The target was a DUF1993 family protein from Rheinheimera.

Target sequence: MSVNPALSFLHPLQQLEKLLLRIAAERPALWAAQLAPDMLPLWQQGRTAAGFSLRACYPLAQLDIPPIALVSDDWGGLIQFVQQCRQQLQALAPAGFAGWQQRPIEFEAGFARQQLTGQDYLQLYALPNFYFHFSMLYAIARQHGLAIGKADFDGWHQYPAGFSWVGPAS

Starting minibinder sequence: NQVGLADEAAESLGQLVAQGGRSEKALFFYADELIRALKRARNKAVAKGAVDMLRRVSKKQPKLKPYLREAERIYERLKRQ

Here is the predicted structure of the unmutated complex.
Amino acid sequence: MSVNPALSFLHPLQQLEKLLLRIAAERPALWAAQLAPDMLPLWQQGRTAAGFSLRACYPLAQLDIPPIALVSDDWGGLIQFVQQCRQQLQALAPAGFAGWQQRPIEFEAGFARQQLTGQDYLQLYALPNFYFHFSMLYAIARQHGLAIGKADFDGWHQYPAGFSWVGPAS
Amino acid sequence: NQVGLADEAAESLGQLVAQGGRSEKALFFYADELIRALKRARNKAVAKGAVDMLRRVSKKQPKLKPYLREAERIYERLKRQ
Repeated sequence: MSVNPALSFLHPLQQLEKLLLRIAAERPALWAAQLAPDMLPLWQQGRTAAGFSLRACYPLAQLDIPPIALVSDDWGGLIQFVQQCRQQLQALAPAGFAGWQQRPIEFEAGFARQQLTGQDYLQLYALPNFYFHFSMLYAIARQHGLAIGKADFDGWHQYPAGFSWVGPAS
Repeated sequence: NQVGLADEAAESLGQLVAQGGRSEKALFFYADELIRALKRARNKAVAKGAVDMLRRVSKKQPKLKPYLREAERIYERLKRQ
């Protein structure tokens, strides 16, 4: 059975959800925080990241991209949206992905018309953009003092208690 | 941040049209989002890019022509400022 492109997003969507839950609990005021005045606020970074999972997998499965909107403009709505993205990806029929790697995918990037194979679309466009926005959300939270590190981002790294890249925390 | 919203909406709309655009609900959702973002961004370059994209996609999806006309009005207003 050929590799299902949706699998590339399931684990990192779970990590995004966990990080959002933690921010909502510990620093809820960061909802609209920005790295720079002309960059997307934290909530939009999260919505956009999760949205790229749908923008990747629906075209690769030969389906129209669904509307990407929060059910409510708050932490609950954002977290529910991320959960829904994961559920929607899990519900995609594997048969729809037949031939996905070579399928030409046409899209707009910064008002420029582009075309890539499905494989290149996933690996060179959709996944990098997913992680760009997820990383921006991580960076905003970190900048404002949330005690997170690489382990909270990827779910695989482990560090001893009190670890700091620049020396003892206290 | 309104420029980023306009860019995202335009990307989704363009991709949807390129793939046949079978869902009228999705087409109008992204087109509405694009127009709202253009009005808030008040950015001439972004509006021009959106007009150029809408001219291309409206040929394949004539239902989008009202959105092209709205984007053209926004762009023309910004040019006079």

Nothing was measured in the laboratory, and all structures and effects on binding are computed predictions.

## Step 1: position 29

The variant with F to V at position 29 underperformed the template (the best design so far) in predicted binding. In the binder's second helix, F29 had rested against the target's P67, I68 and A69. Valine gave no reliable pose, perhaps because it was too short to cover this loop.

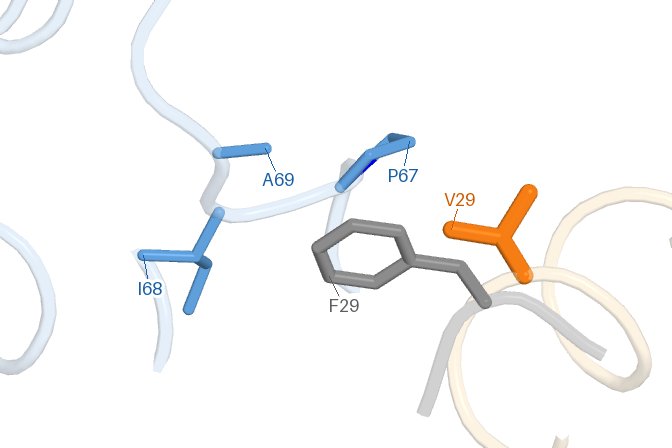
F to V at position 29 beside target P67, I68 and A69, with the old side chain gray, the new one orange and target residues blue. Each close-up shows one of several predicted models, with close polar atoms joined by dashes; the discussion ignores those that don't recur across predictions.

## Step 2: position 22

With R to E at position 22, predicted binding suffered. The binder's loop residue R22 had hydrogen-bonded through its backbone to target D64. Glutamate could in principle keep that bond, but may have been repelled by the aspartate; the complex could not be modelled with confidence.

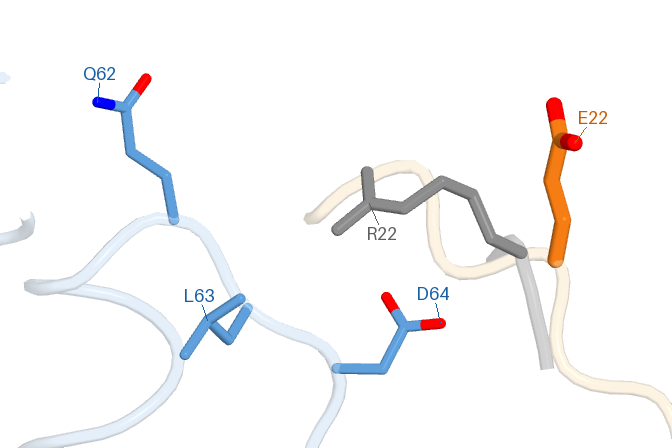
R to E at position 22, with target Q62, L63 and D64.

## Step 3: position 11

Carrying E to D at position 11, the binder was expected to bind much like the template, which was retained. The shorter acid, in the first helix, preserved the salt bridge to target R55 and the hydrogen bond to the G110 backbone. It packed against R55 instead of E108 and A109, suggesting that charge mattered more than length.

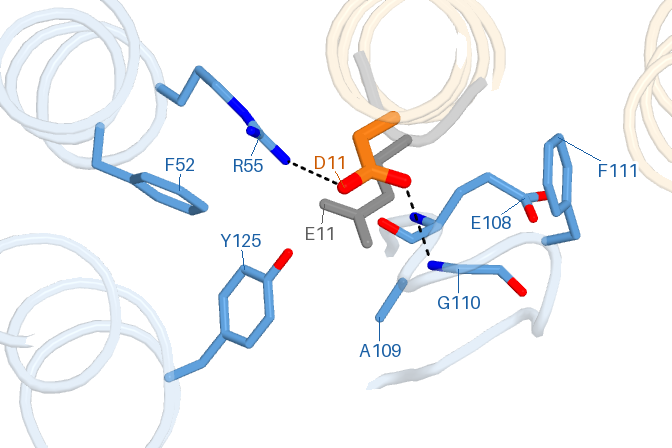
E to D at position 11, with target residues including R55, E108, A109 and G110.

## Step 4: position 19

The predicted effect of Q to W at position 19 was weaker binding. Q19, late in the binder's first helix, had lain against target P59. The variant's placement was uncertain, and the rigid indole may have been too bulky for a site that accommodated a flexible amide.

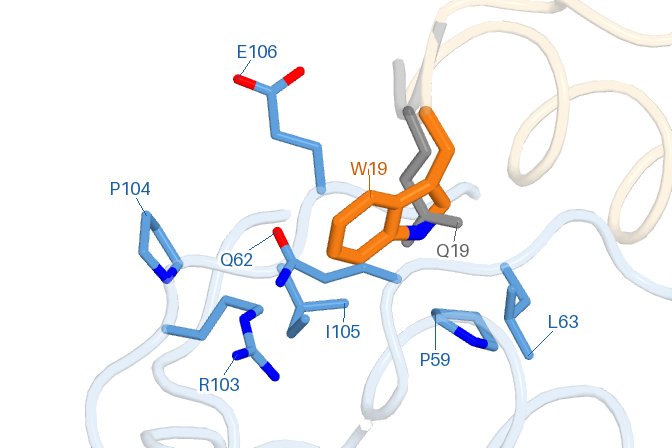
Q to W at position 19, with target residues including P59, Q62 and L63.

## Step 5: position 23

Versus the template, S to P at position 23 was predicted to bind worse. The binder's S23 had touched target D64 and hydrogen-bonded to it through the backbone. No dependable pose emerged, but proline lacks an amide hydrogen and restricts loop geometry, either of which could have disrupted this contact.

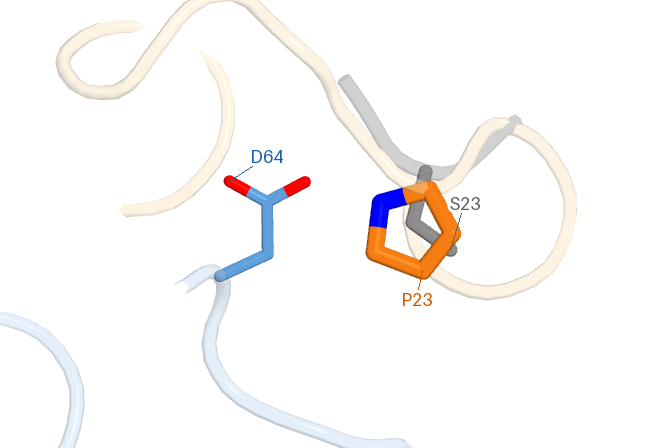
S to P at position 23, overlaid on the earlier design's pose, with target D64.

## Step 6: position 29

The edit F to T at position 29 was a probable impairment in the model, and left the binding arrangement unresolved. Like valine, threonine is small and branched near the backbone. It presumably could not replace the ring's broad contact with target P67, I68 and A69.

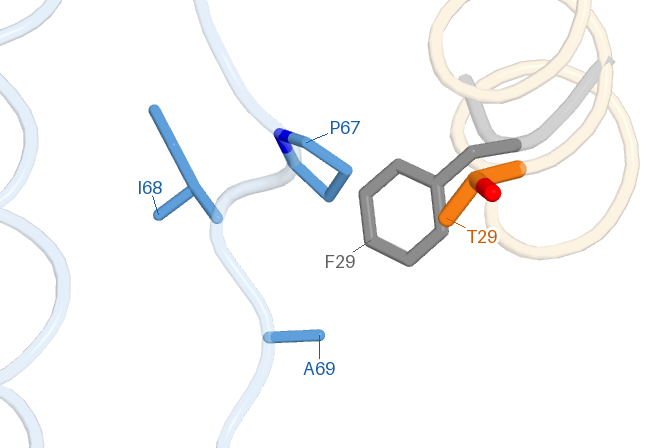
F to T at position 29, with target P67, I68 and A69.

## Step 7: position 49

The variant with G to N at position 49 paralleled the template in modelled binding and was not adopted. From the third helix, asparagine reached target F111, which glycine had only grazed. Binder R56 also gained packing against target R113, while binder N1 left target L40, with no evident net benefit.

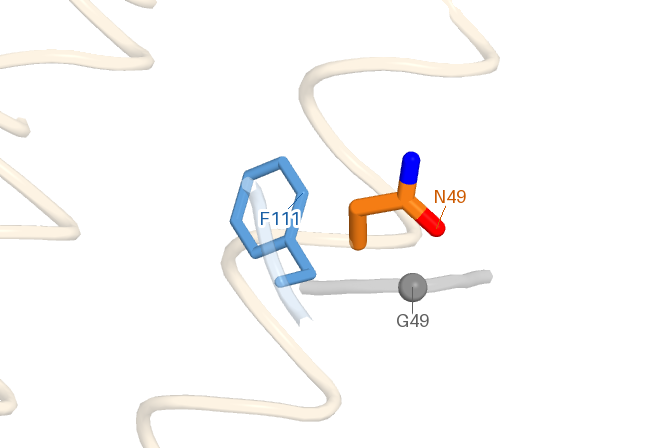
G to N at position 49, with target F111.

## Step 8: position 14

With G to K at position 14, computed binding deteriorated. G14, in the binder's first helix, had scarcely met target E108. Although lysine might have paired with that acid, no convincing pose was found, possibly because the long side chain lacked room.

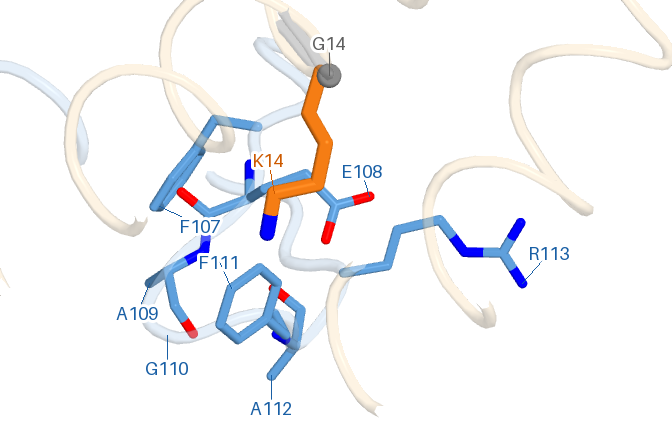
G to K at position 14, overlaid on the earlier design's pose, with target residues F107 through R113.

## Step 9: position 5

Given L to N at position 5, the binder was predicted to hold the target about as tightly as the template, which stayed in place. In the first helix, leucine's packing against target Q44 gave way to a hydrogen bond, so this polar neighbour appeared to accept either chemistry. Elsewhere, binder R56 gained packing with target R113, and binder S23 lost its packing with target D64.

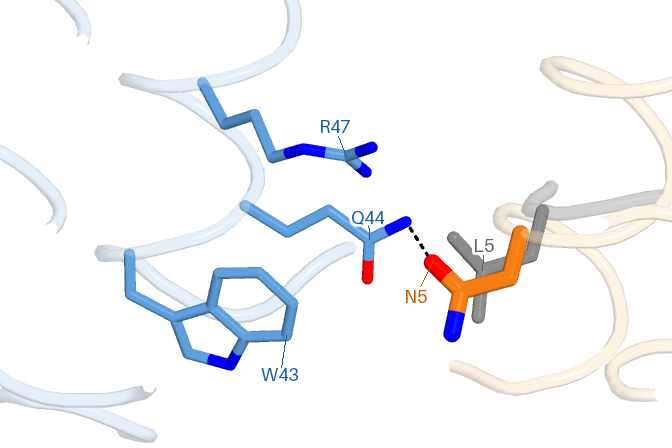
L to N at position 5, with target W43, Q44 and R47.

## Step 10: position 33

The expected effect of E to S at position 33 was to weaken binding. E33, in the binder's second helix, had formed a salt bridge with target R47. Serine had neither the charge nor the reach to sustain it, a plausible explanation although the variant's pose remained doubtful.

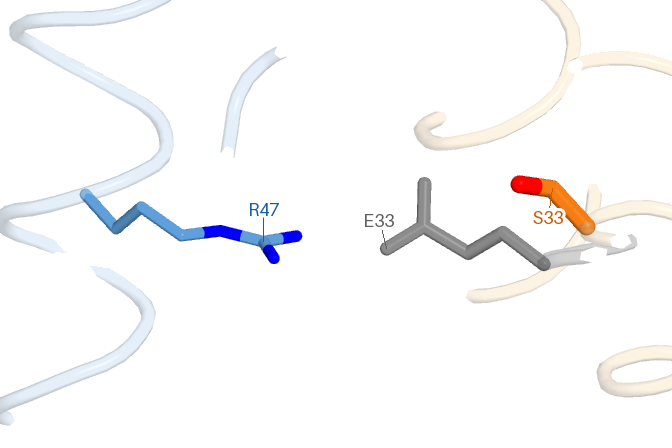
E to S at position 33, overlaid on the earlier design's pose, with target R47.

## Step 11: position 53

Against the template, M to Y at position 53 bound about equally well in prediction and was set aside. Tyrosine packed from the third helix onto target E108 and F111, which methionine had hardly reached. Binder R56 gained a hydrogen bond to the target's F111 backbone, and binder E11 packed against target R55, while binder N1 lost target L40. The added contacts brought no clear advantage.

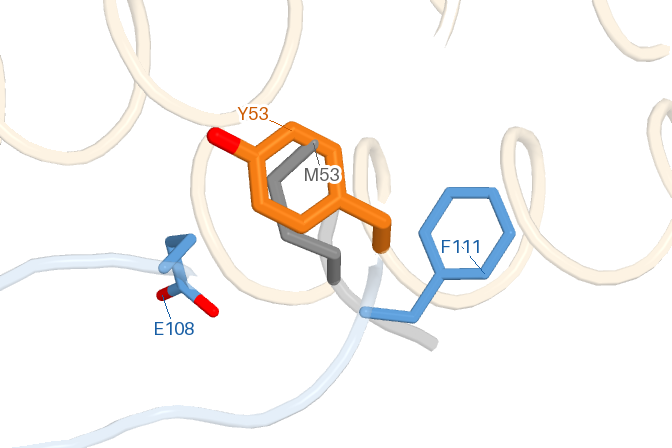
M to Y at position 53, with target E108 and F111.

## Step 12: position 30

The edit Y to K at position 30 was a probable setback for predicted binding. From the binder's second helix, Y30 had hydrogen-bonded to the backbone of target P66 and packed against P67. Lysine yielded no trustworthy pose. Aromatic rings pack well against proline, and a flexible, charged chain was presumably a poor substitute.

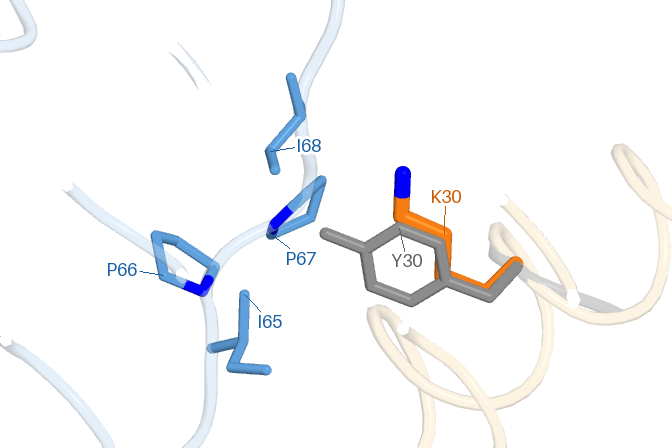
Y to K at position 30, overlaid on the earlier design's pose, with target I65, P66, P67 and I68.

## Step 13: position 7

The variant with D to F at position 7 far outperformed the template in predicted binding and replaced it. Aspartate, in the first helix, had made only glancing contact with target G110 and F111, whereas phenylalanine packed against both. The gain probably came from exchanging a charge for a nonpolar ring, able to lie close to the glycine backbone and cover the aromatic F111.

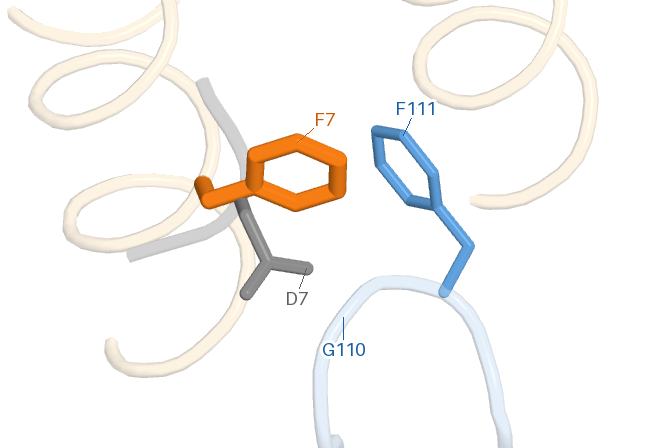
D to F at position 7, with target G110 and F111.

## Step 14: position 14

With G to A at position 14, predicted binding improved, and the variant became the template, now carrying F7 and A14. The methyl group packed against target E108, apparently fitting where lysine had not, and may also have stabilized the helix. The gain came although binder A18 lost contact with target E106, and binder R22 lost the salt bridge to target D64 and hydrogen bond to the Q62 backbone that it had made in the preceding template.

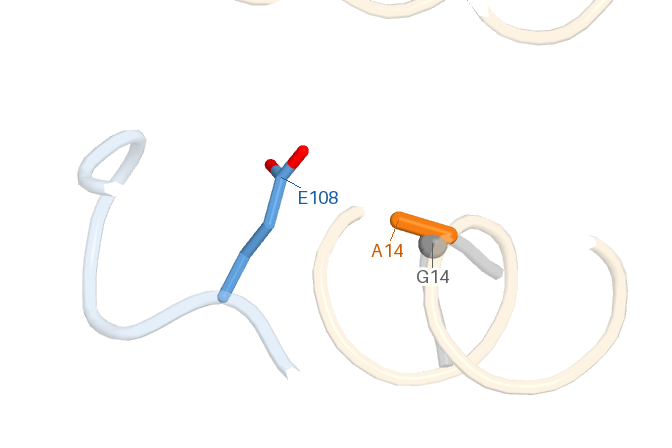
G to A at position 14, with target E108.

## Step 15: position 53

Bearing M to F at position 53, the binder was expected to bind more loosely than the template. Like tyrosine, phenylalanine packed against target E108 and F111. However, binder E11 gained contacts with target R55 and Y125 while losing its E108 packing and G110 hydrogen bond, and binder R56 lost its packing with target R113. This rearrangement may have been costly. Because tyrosine had been tried on an earlier template, the difference could not be assigned to its hydroxyl.

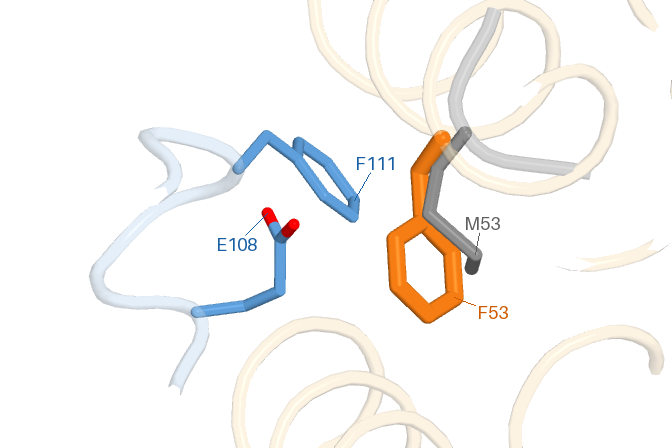
M to F at position 53, with target E108 and F111.

## Step 16: position 29

The computed effect of F to I at position 29 was much weaker binding. Isoleucine kept contact with target P67 but not I68 or A69, while binder K25 and Y30 lost packing against target P67 and P66, respectively. New contacts from the first helix to target Q44, I65 and G110 evidently did not compensate. Together with valine and threonine, this suggested that the loop required a broad ring rather than hydrophobicity alone.

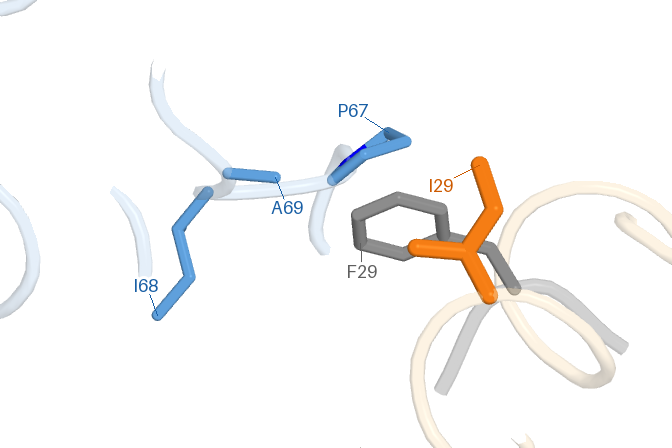
F to I at position 29, with target P67, I68 and A69.

## The resulting design and the target's preferences

The best design combined D to F at position 7 with G to A at position 14. It had a confidently modelled interface and was predicted to bind far better than the starting sequence.

Final sequence: NQVGLAFEAAESLAQLVAQGGRSEKALFFYADELIRALKRARNKAVAKGAVDMLRRVSKKQPKLKPYLREAERIYERLKRQ

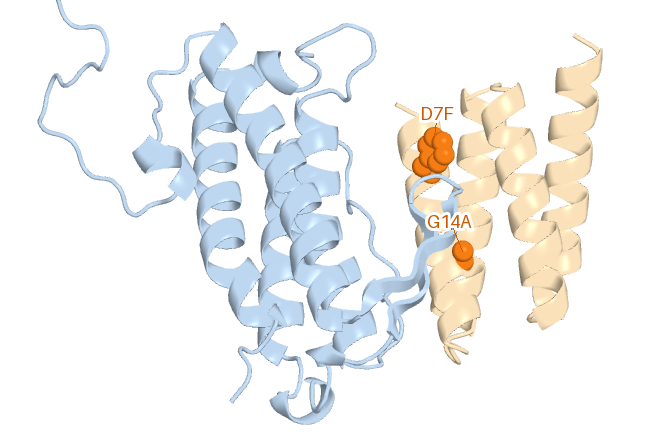
The whole final complex, with the target pale blue, the binder pale orange and side chains that differ from the start shown as orange spheres.

The predictions favored aromatic rings against two target loops: binder F7 at G110 and F111, and binder F29 and Y30 along P66 to A69. They also favored a small alanine at binder position 14 against target E108, and acids facing the target's arginines, with E or D at position 11 for R55 and E33 for R47. Binder R22 and S23, whose backbones bonded to target D64, were best retained. The final model also paired binder E8 with target R47 and T48, Q15 with target Y121, and R56 with target E108, although these positions were never varied.

The predictions disfavored small or branched replacements at binder position 29, lysine at 14 or 30, tryptophan at 19, glutamate at 22, proline at 23 and serine at 33. Asparagine at 5 or 49 was tolerated without benefit, and rings at 53 were neutral or harmful, so additional contact near target F111 did not by itself improve predicted binding.